Client: Which surface of the target, a copper chaperone from a Crocinitomicaceae bacterium, does this nanobody cover?

Target: MENSHVIVLKTDIESEHMLRPLSSLFENHKSIGDWSVDLEDRDKVLRVVATTQLNELAVIRLLAKNGFQAEDLMPEN

Starting nanobody: QVQLQESGGGLVQAGGSLRLSCAASGSIDRIFVMGWYRQAPGKQRELVAHSWRAGATEYADSVKGRFTISRDNAKNTVYLQMNSLKPEDTAVYYCNANSVNRRGEINEYWGQGTQVTVSS

Predicted complex (target, then binder):
Amino acid sequence: MENSHVIVLKTDIESEHMLRPLSSLFENHKSIGDWSVDLEDRDKVLRVVATTQLNELAVIRLLAKNGFQAEDLMPEN
Amino acid sequence: QVQLQESGGGLVQAGGSLRLSCAASGSIDRIFVMGWYRQAPGKQRELVAHSWRAGATEYADSVKGRFTISRDNAKNTVYLQMNSLKPEDTAVYYCNANSVNRRGEINEYWGQGTQVTVSS
Repeated sequence: MENSHVIVLKTDIESEHMLRPLSSLFENHKSIGDWSVDLEDRDKVLRVVATTQLNELAVIRLLAKNGFQAEDLMPEN
Repeated sequence: QVQLQESGGGLVQAGGSLRLSCAASGSIDRIFVMGWYRQAPGKQRELVAHSWRAGATEYADSVKGRFTISRDNAKNTVYLQMNSLKPEDTAVYYCNANSVNRRGEINEYWGQGTQVTVSS
């Protein structure tokens, strides 16, 4: 895909009810093509597929404004 | 790996309509975008439309207002409704899909292509 890239973050998103506010932030966002949270993962990993110019720091800041902590998990090896 | 199964191509008169379908199967990775590209003889393959899993869509300028892409995420299937077809829409249409795994690695898949021919 042309300019898409994947942002992978460790988060404190602990439960499914917390996904509702995330959906409000992310769905139909012009710079977010897809997103998912692995709630069964110890690190509660958020994966965001960015379409163009959205960067990792912008996602971290957006989450912080909404009460979630996130940090860079890359490289995930 | 992912297999893309296309249908709906054919011959149609100018002004007519066709609907293309493409179903993805065989992948456990998350397919985050599906779409259509086309290639006319002697030309480079070009984007027609994308449908992103989160809801965004993109269209080539030449098809805006005439073509509509839609997606059924539960079935990993994308549709392209092509209305008001013109002879310049004649091409092989290829389904395209991209997946992402847990490590953030992206893989790209292509269908075999389906011929669309628009006669004047």

Consultant: The modeled site spans several strands, their neighboring loops and a little of a helix. The structures here are computed, so every effect on binding is a prediction rather than a measurement. Residues are numbered sequentially along each chain, without an antibody scheme. Each round tests one replacement in the parent, the best design so far.

Client: What does E108Q do in the nanobody's CDR3?

Consultant: The starting design has no reliable placement on the target, so E108 has no known partners. The replacement is predicted to be neutral. Placement stays uncertain, and the parent is kept.

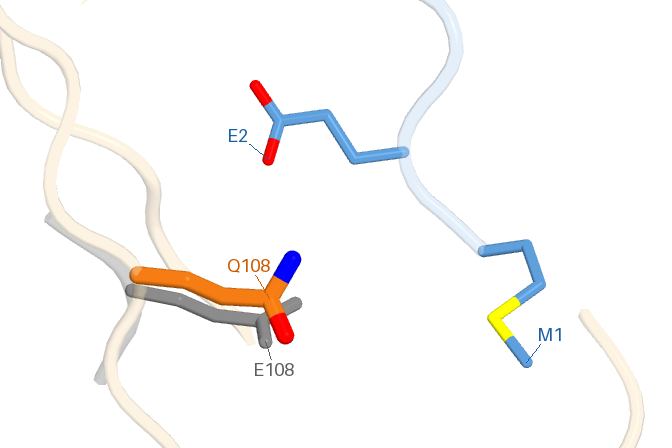
E108Q near target M1 and E2, with the old side chain gray, the new one orange and target residues blue. Each close-up shows one of several predicted models, with close polar atoms joined by dashes; the description keeps to bonds found in a majority of the models.

Client: And R30L, in CDR1?

Consultant: R30 likewise has no dependable contacts. Leucine is expected to hurt, though with the complex still unresolved, the reason is unclear.

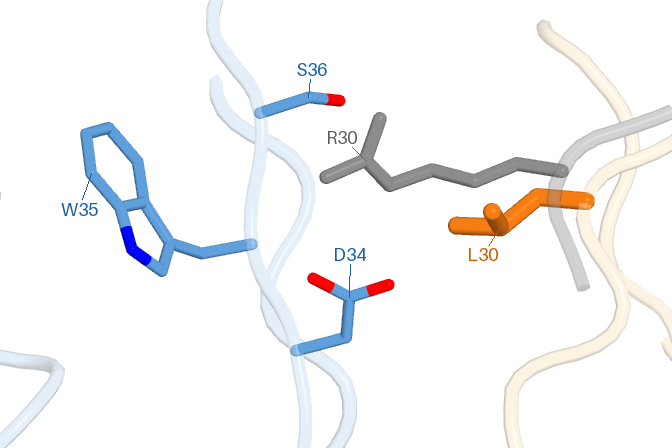
R30L with target D34, W35 and S36.

Client: What about V33I, also in CDR1?

Consultant: What V33 touches is unknown. Adding one carbon is predicted to diminish binding, and no trustworthy pose emerges to explain why.

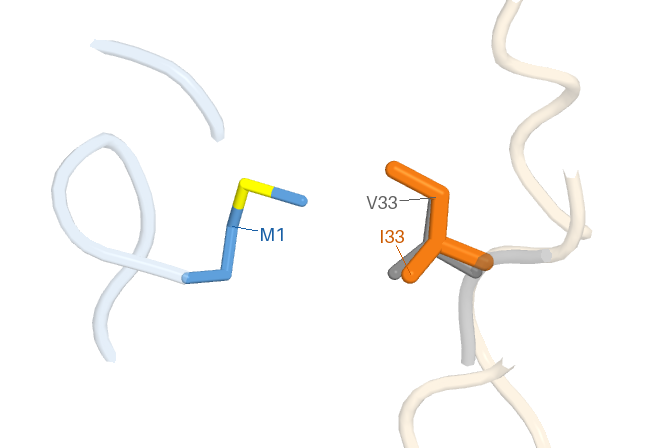
V33I with target M1.

Client: Suppose CDR3 gets E108D?

Consultant: This shortens the still unplaced glutamate, and is predicted to be deleterious. Docking remains uncertain. Since glutamine is tolerated, length may matter more than charge here.

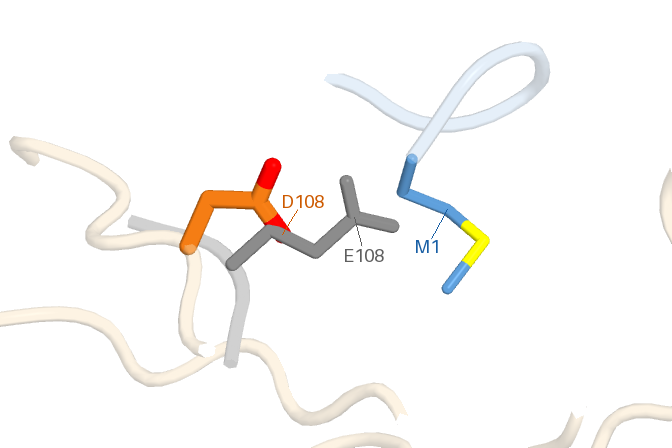
E108D with target M1.

Client: How does R30N fare in CDR1?

Consultant: The arginine still has no assignable partner. Asparagine is expected to reduce affinity and leaves the pose unsettled. Like leucine, it gives up reach and positive charge, either of which could matter.

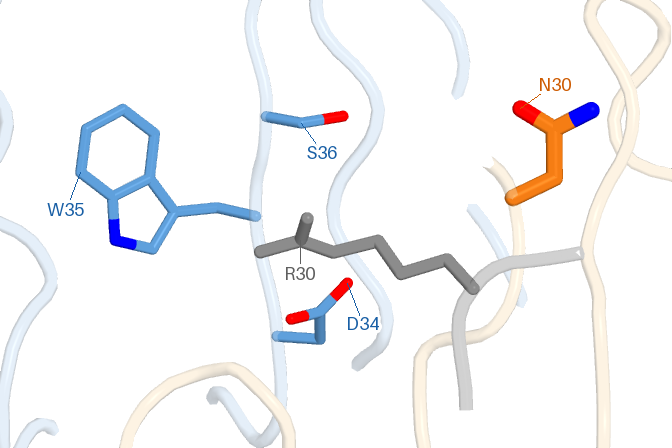
R30N with target D34, W35 and S36.

Client: What happens with A56P, in CDR2?

Consultant: A56 has no established contacts. Proline is expected to help, and this design becomes the parent. The nanobody now has a credible pose, with P56 grazing target K30. So light a contact explains little; proline may instead stiffen the loop in a useful shape.

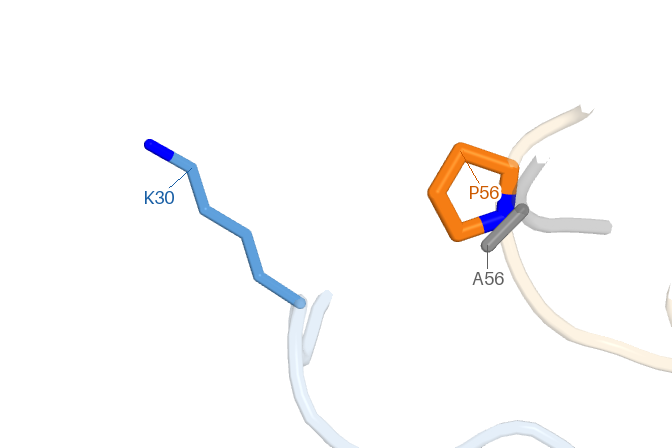
A56P with target K30.

Client: On that parent, what does R30G do?

Consultant: Nanobody R30 lies against target D34 and forms a salt bridge with it. Glycine is predicted to diminish binding sharply, and the pose becomes unreliable. Leucine, asparagine and glycine all lack the charge to pair with D34, which plausibly explains their shared direction.

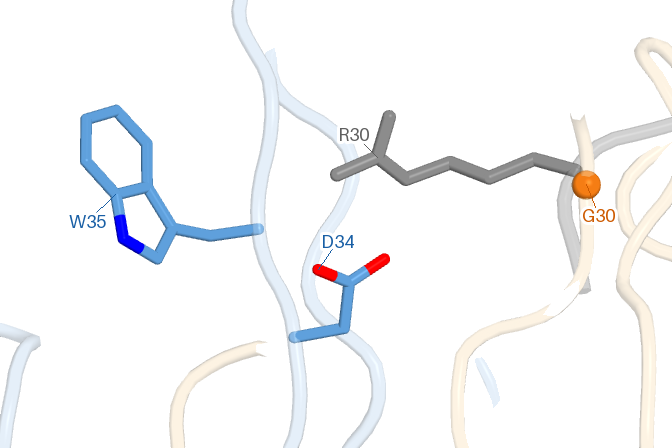
R30G with target D34 and W35.

Client: And F32M, nearby in CDR1?

Consultant: F32 rests on target D34 and V49. A large loss of affinity is expected with methionine, and the model no longer settles on a placement. A flexible chain probably substitutes poorly for the flat ring.

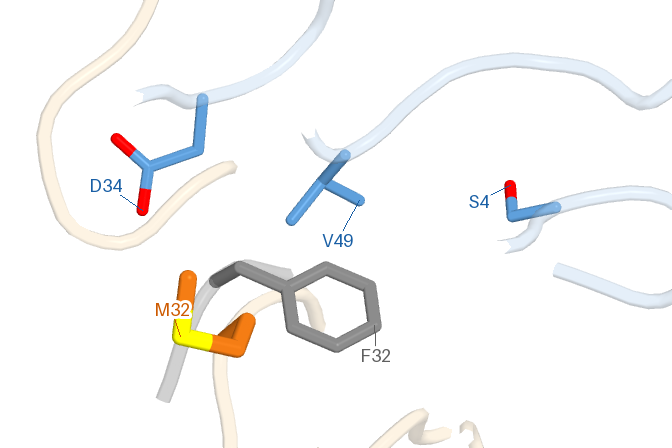
F32M with target S4, D34 and V49.

Client: What of A54H, in CDR2?

Consultant: A54 sits against target G33, and their backbones share a hydrogen bond. Histidine is predicted to be deleterious. Its contacts cannot be trusted, but a ring may crowd such a close approach.

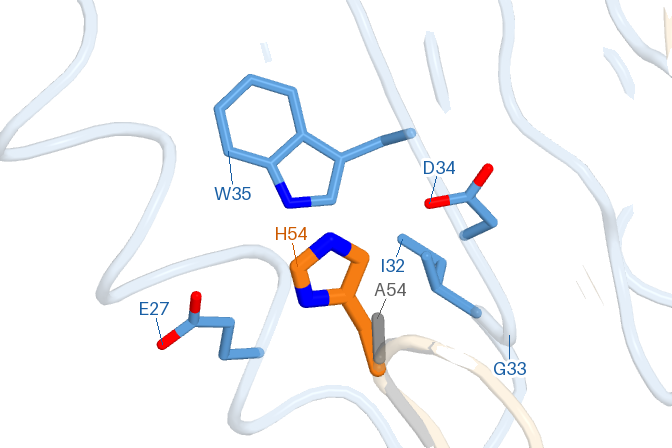
A54H with target I32, G33 and D34 among its neighbors.

Client: How about F32L?

Consultant: This swaps the ring lying on target D34 and V49 for a branched chain. It is expected to hurt badly, leaving no convincing pose. Taken with methionine, that suggests hydrophobicity alone is insufficient and the aromatic shape matters.

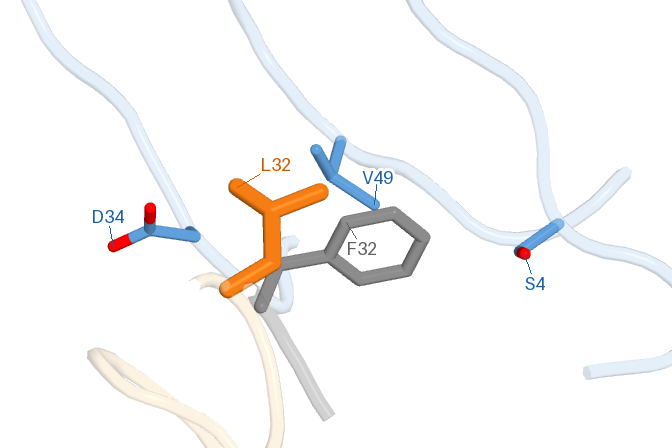
F32L with target S4, D34 and V49.

Client: What does G104R do in CDR3?

Consultant: G104 only brushes V6 and V8 on a target strand. Arginine is predicted to reduce affinity greatly, and the docking turns uncertain. Its bulk may not fit, or its charge may be repelled by target R47, also in this site.

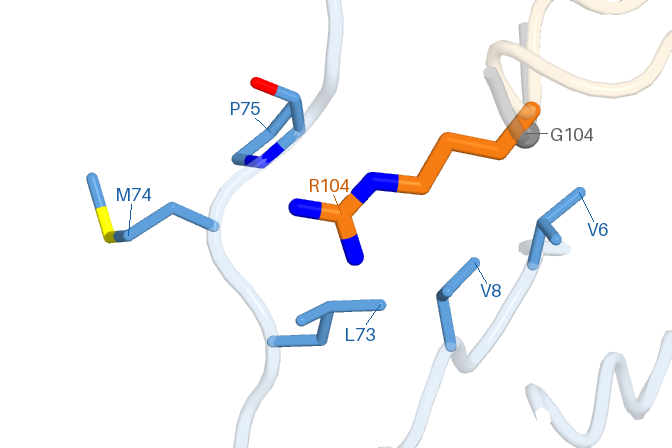
G104R with target V6 and V8 among its neighbors.

Client: And E58L, in CDR2?

Consultant: E58 makes no persistent contact with the target. The prediction is that leucine diminishes binding. The pose loses its definition, and the contacts offer no explanation.

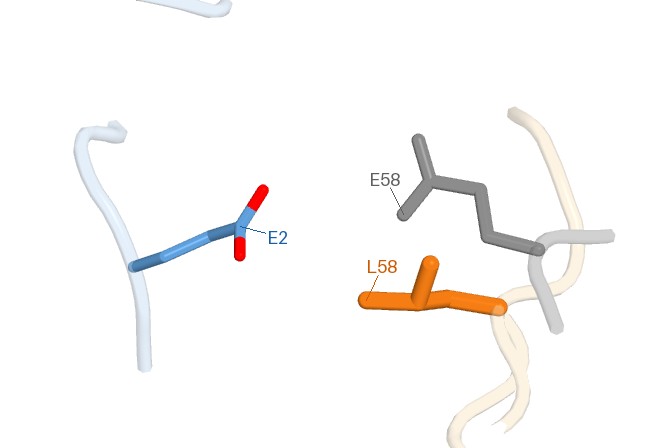
E58L with target E2.

Client: What about G55E, in the same loop?

Consultant: G55 makes a backbone hydrogen bond with target G33. Glutamate is predicted to be strongly deleterious, with no dependable placement. Its negative charge may be unwelcome at a site containing the target's acidic E2 and D34.

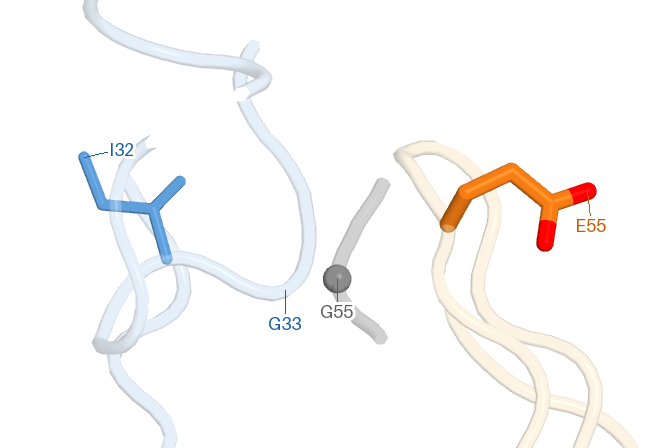
G55E with target I32 and G33.

Client: How does W52N fare, also in CDR2?

Consultant: W52 covers target G33 and T51. Asparagine is expected to hurt severely, and the arrangement of the complex becomes doubtful. A small polar group probably cannot replace the broad surface of tryptophan.

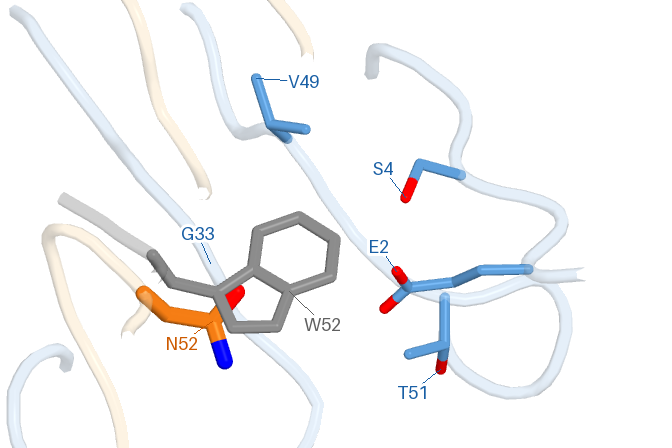
W52N with target G33 and T51 among its neighbors.

Client: What happens with G55R?

Consultant: The starting point is again the glycine bonded to the backbone of target G33. Arginine is predicted to boost binding greatly, and it is carried forward. R55 forms a salt bridge with target E2, hydrogen-bonds to the backbone of K30 and lies along K30 and T51, while its own backbone pairs with I32.

Its neighbors gain too: nanobody A54 adds a backbone hydrogen bond to target N28 and contact with I32, and P56 settles against N28. The position evidently has room for a side chain, so charge is the likeliest reason arginine and glutamate diverge.

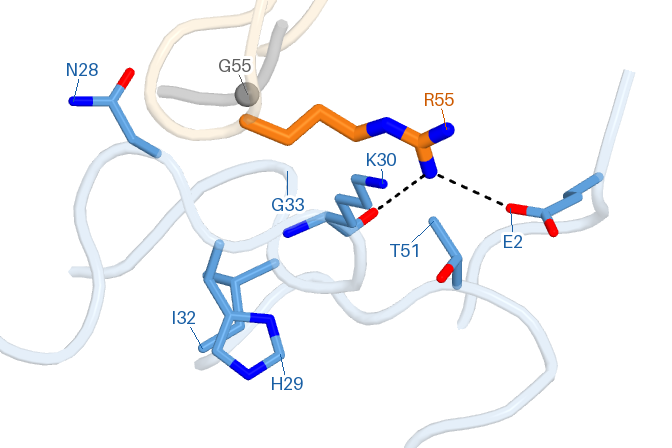
G55R with target E2, K30, I32 and T51 among its neighbors.

Client: With R55 in place, what does G104D do?

Consultant: In this parent, G104 just skims target V6. Aspartate is expected to enhance affinity, giving a new parent. D104 presses against target V6 and R47 and makes a salt bridge with R47. That basic neighbor may also explain the result with arginine on the earlier parent.

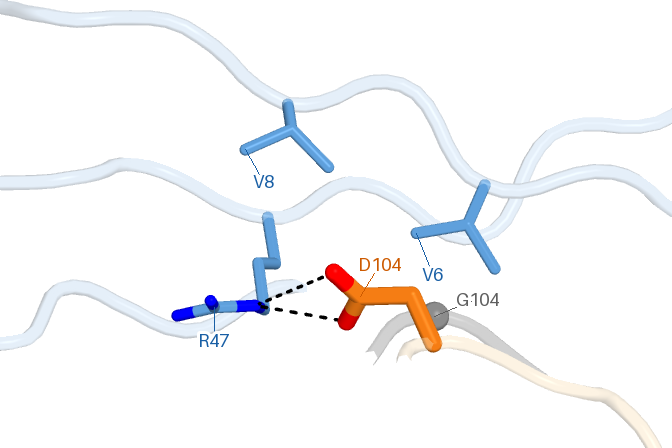
G104D with target V6, V8 and R47.

Client: And D104Q?

Consultant: This removes the acid that touches target V6 and pairs with R47. The predicted effect is neutral, so the parent keeps D104. Q104 contacts V6 and V8 and hydrogen-bonds to R47, suggesting that a polar partner with some added packing can stand in for the salt bridge.

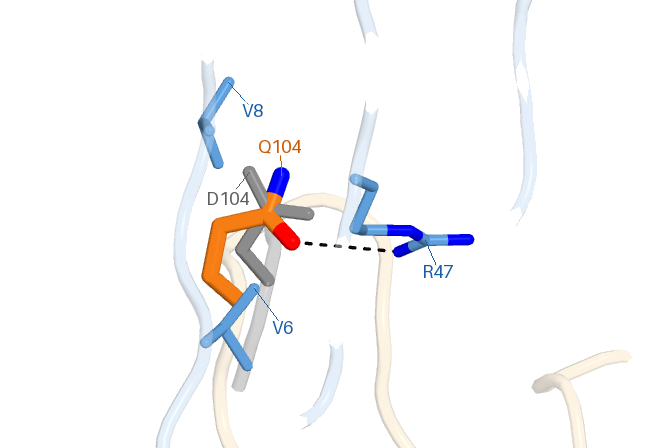
D104Q with target V6, V8 and R47.

Client: Which design comes out best overall?

Consultant: The one carrying A56P, G55R and G104D. It is predicted to bind far better than the start, with a confidently modeled interface.

Final nanobody: QVQLQESGGGLVQAGGSLRLSCAASGSIDRIFVMGWYRQAPGKQRELVAHSWRARPTEYADSVKGRFTISRDNAKNTVYLQMNSLKPEDTAVYYCNANSVNRRDEINEYWGQGTQVTVSS

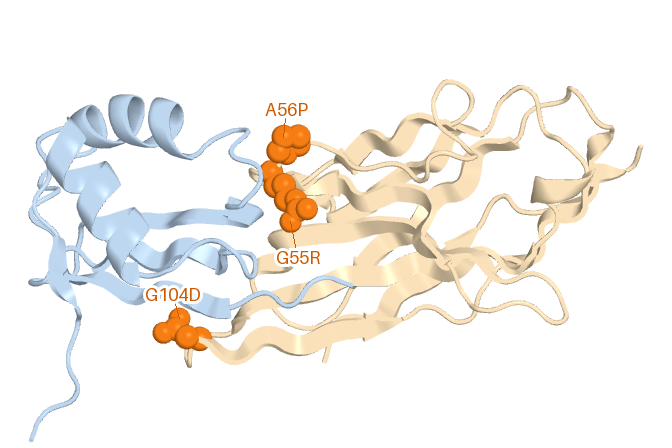
The whole final complex, with the target pale blue, the nanobody pale orange and side chains that differ from the start as orange spheres.

Client: So what does this target want from a binder?

Consultant: The predictions favor a CDR2 held closely against the target's N28 to D34 stretch, with backbone hydrogen bonds from nanobody R53, A54 and R55. That loop does best with a broad ring at 52, a small residue at 54, arginine at 55 reaching target E2, and proline at 56.

In CDR1, they favor arginine at 30 for target D34 and phenylalanine at 32 over target S4, D34 and V49. In CDR3, aspartate or glutamine at 104 suits target R47. Nanobody V100 and I106 also cover target V6, while H50 and N98 meet target M1, though no round tests those positions.

The predictions argue against losing R30 or either aromatic ring, and against histidine at 54, glutamate at 55 or arginine at 104. They also disfavor V33I, E108D and E58L for reasons the contacts leave open, even though nanobody E58 ends up near the like-charged target E2.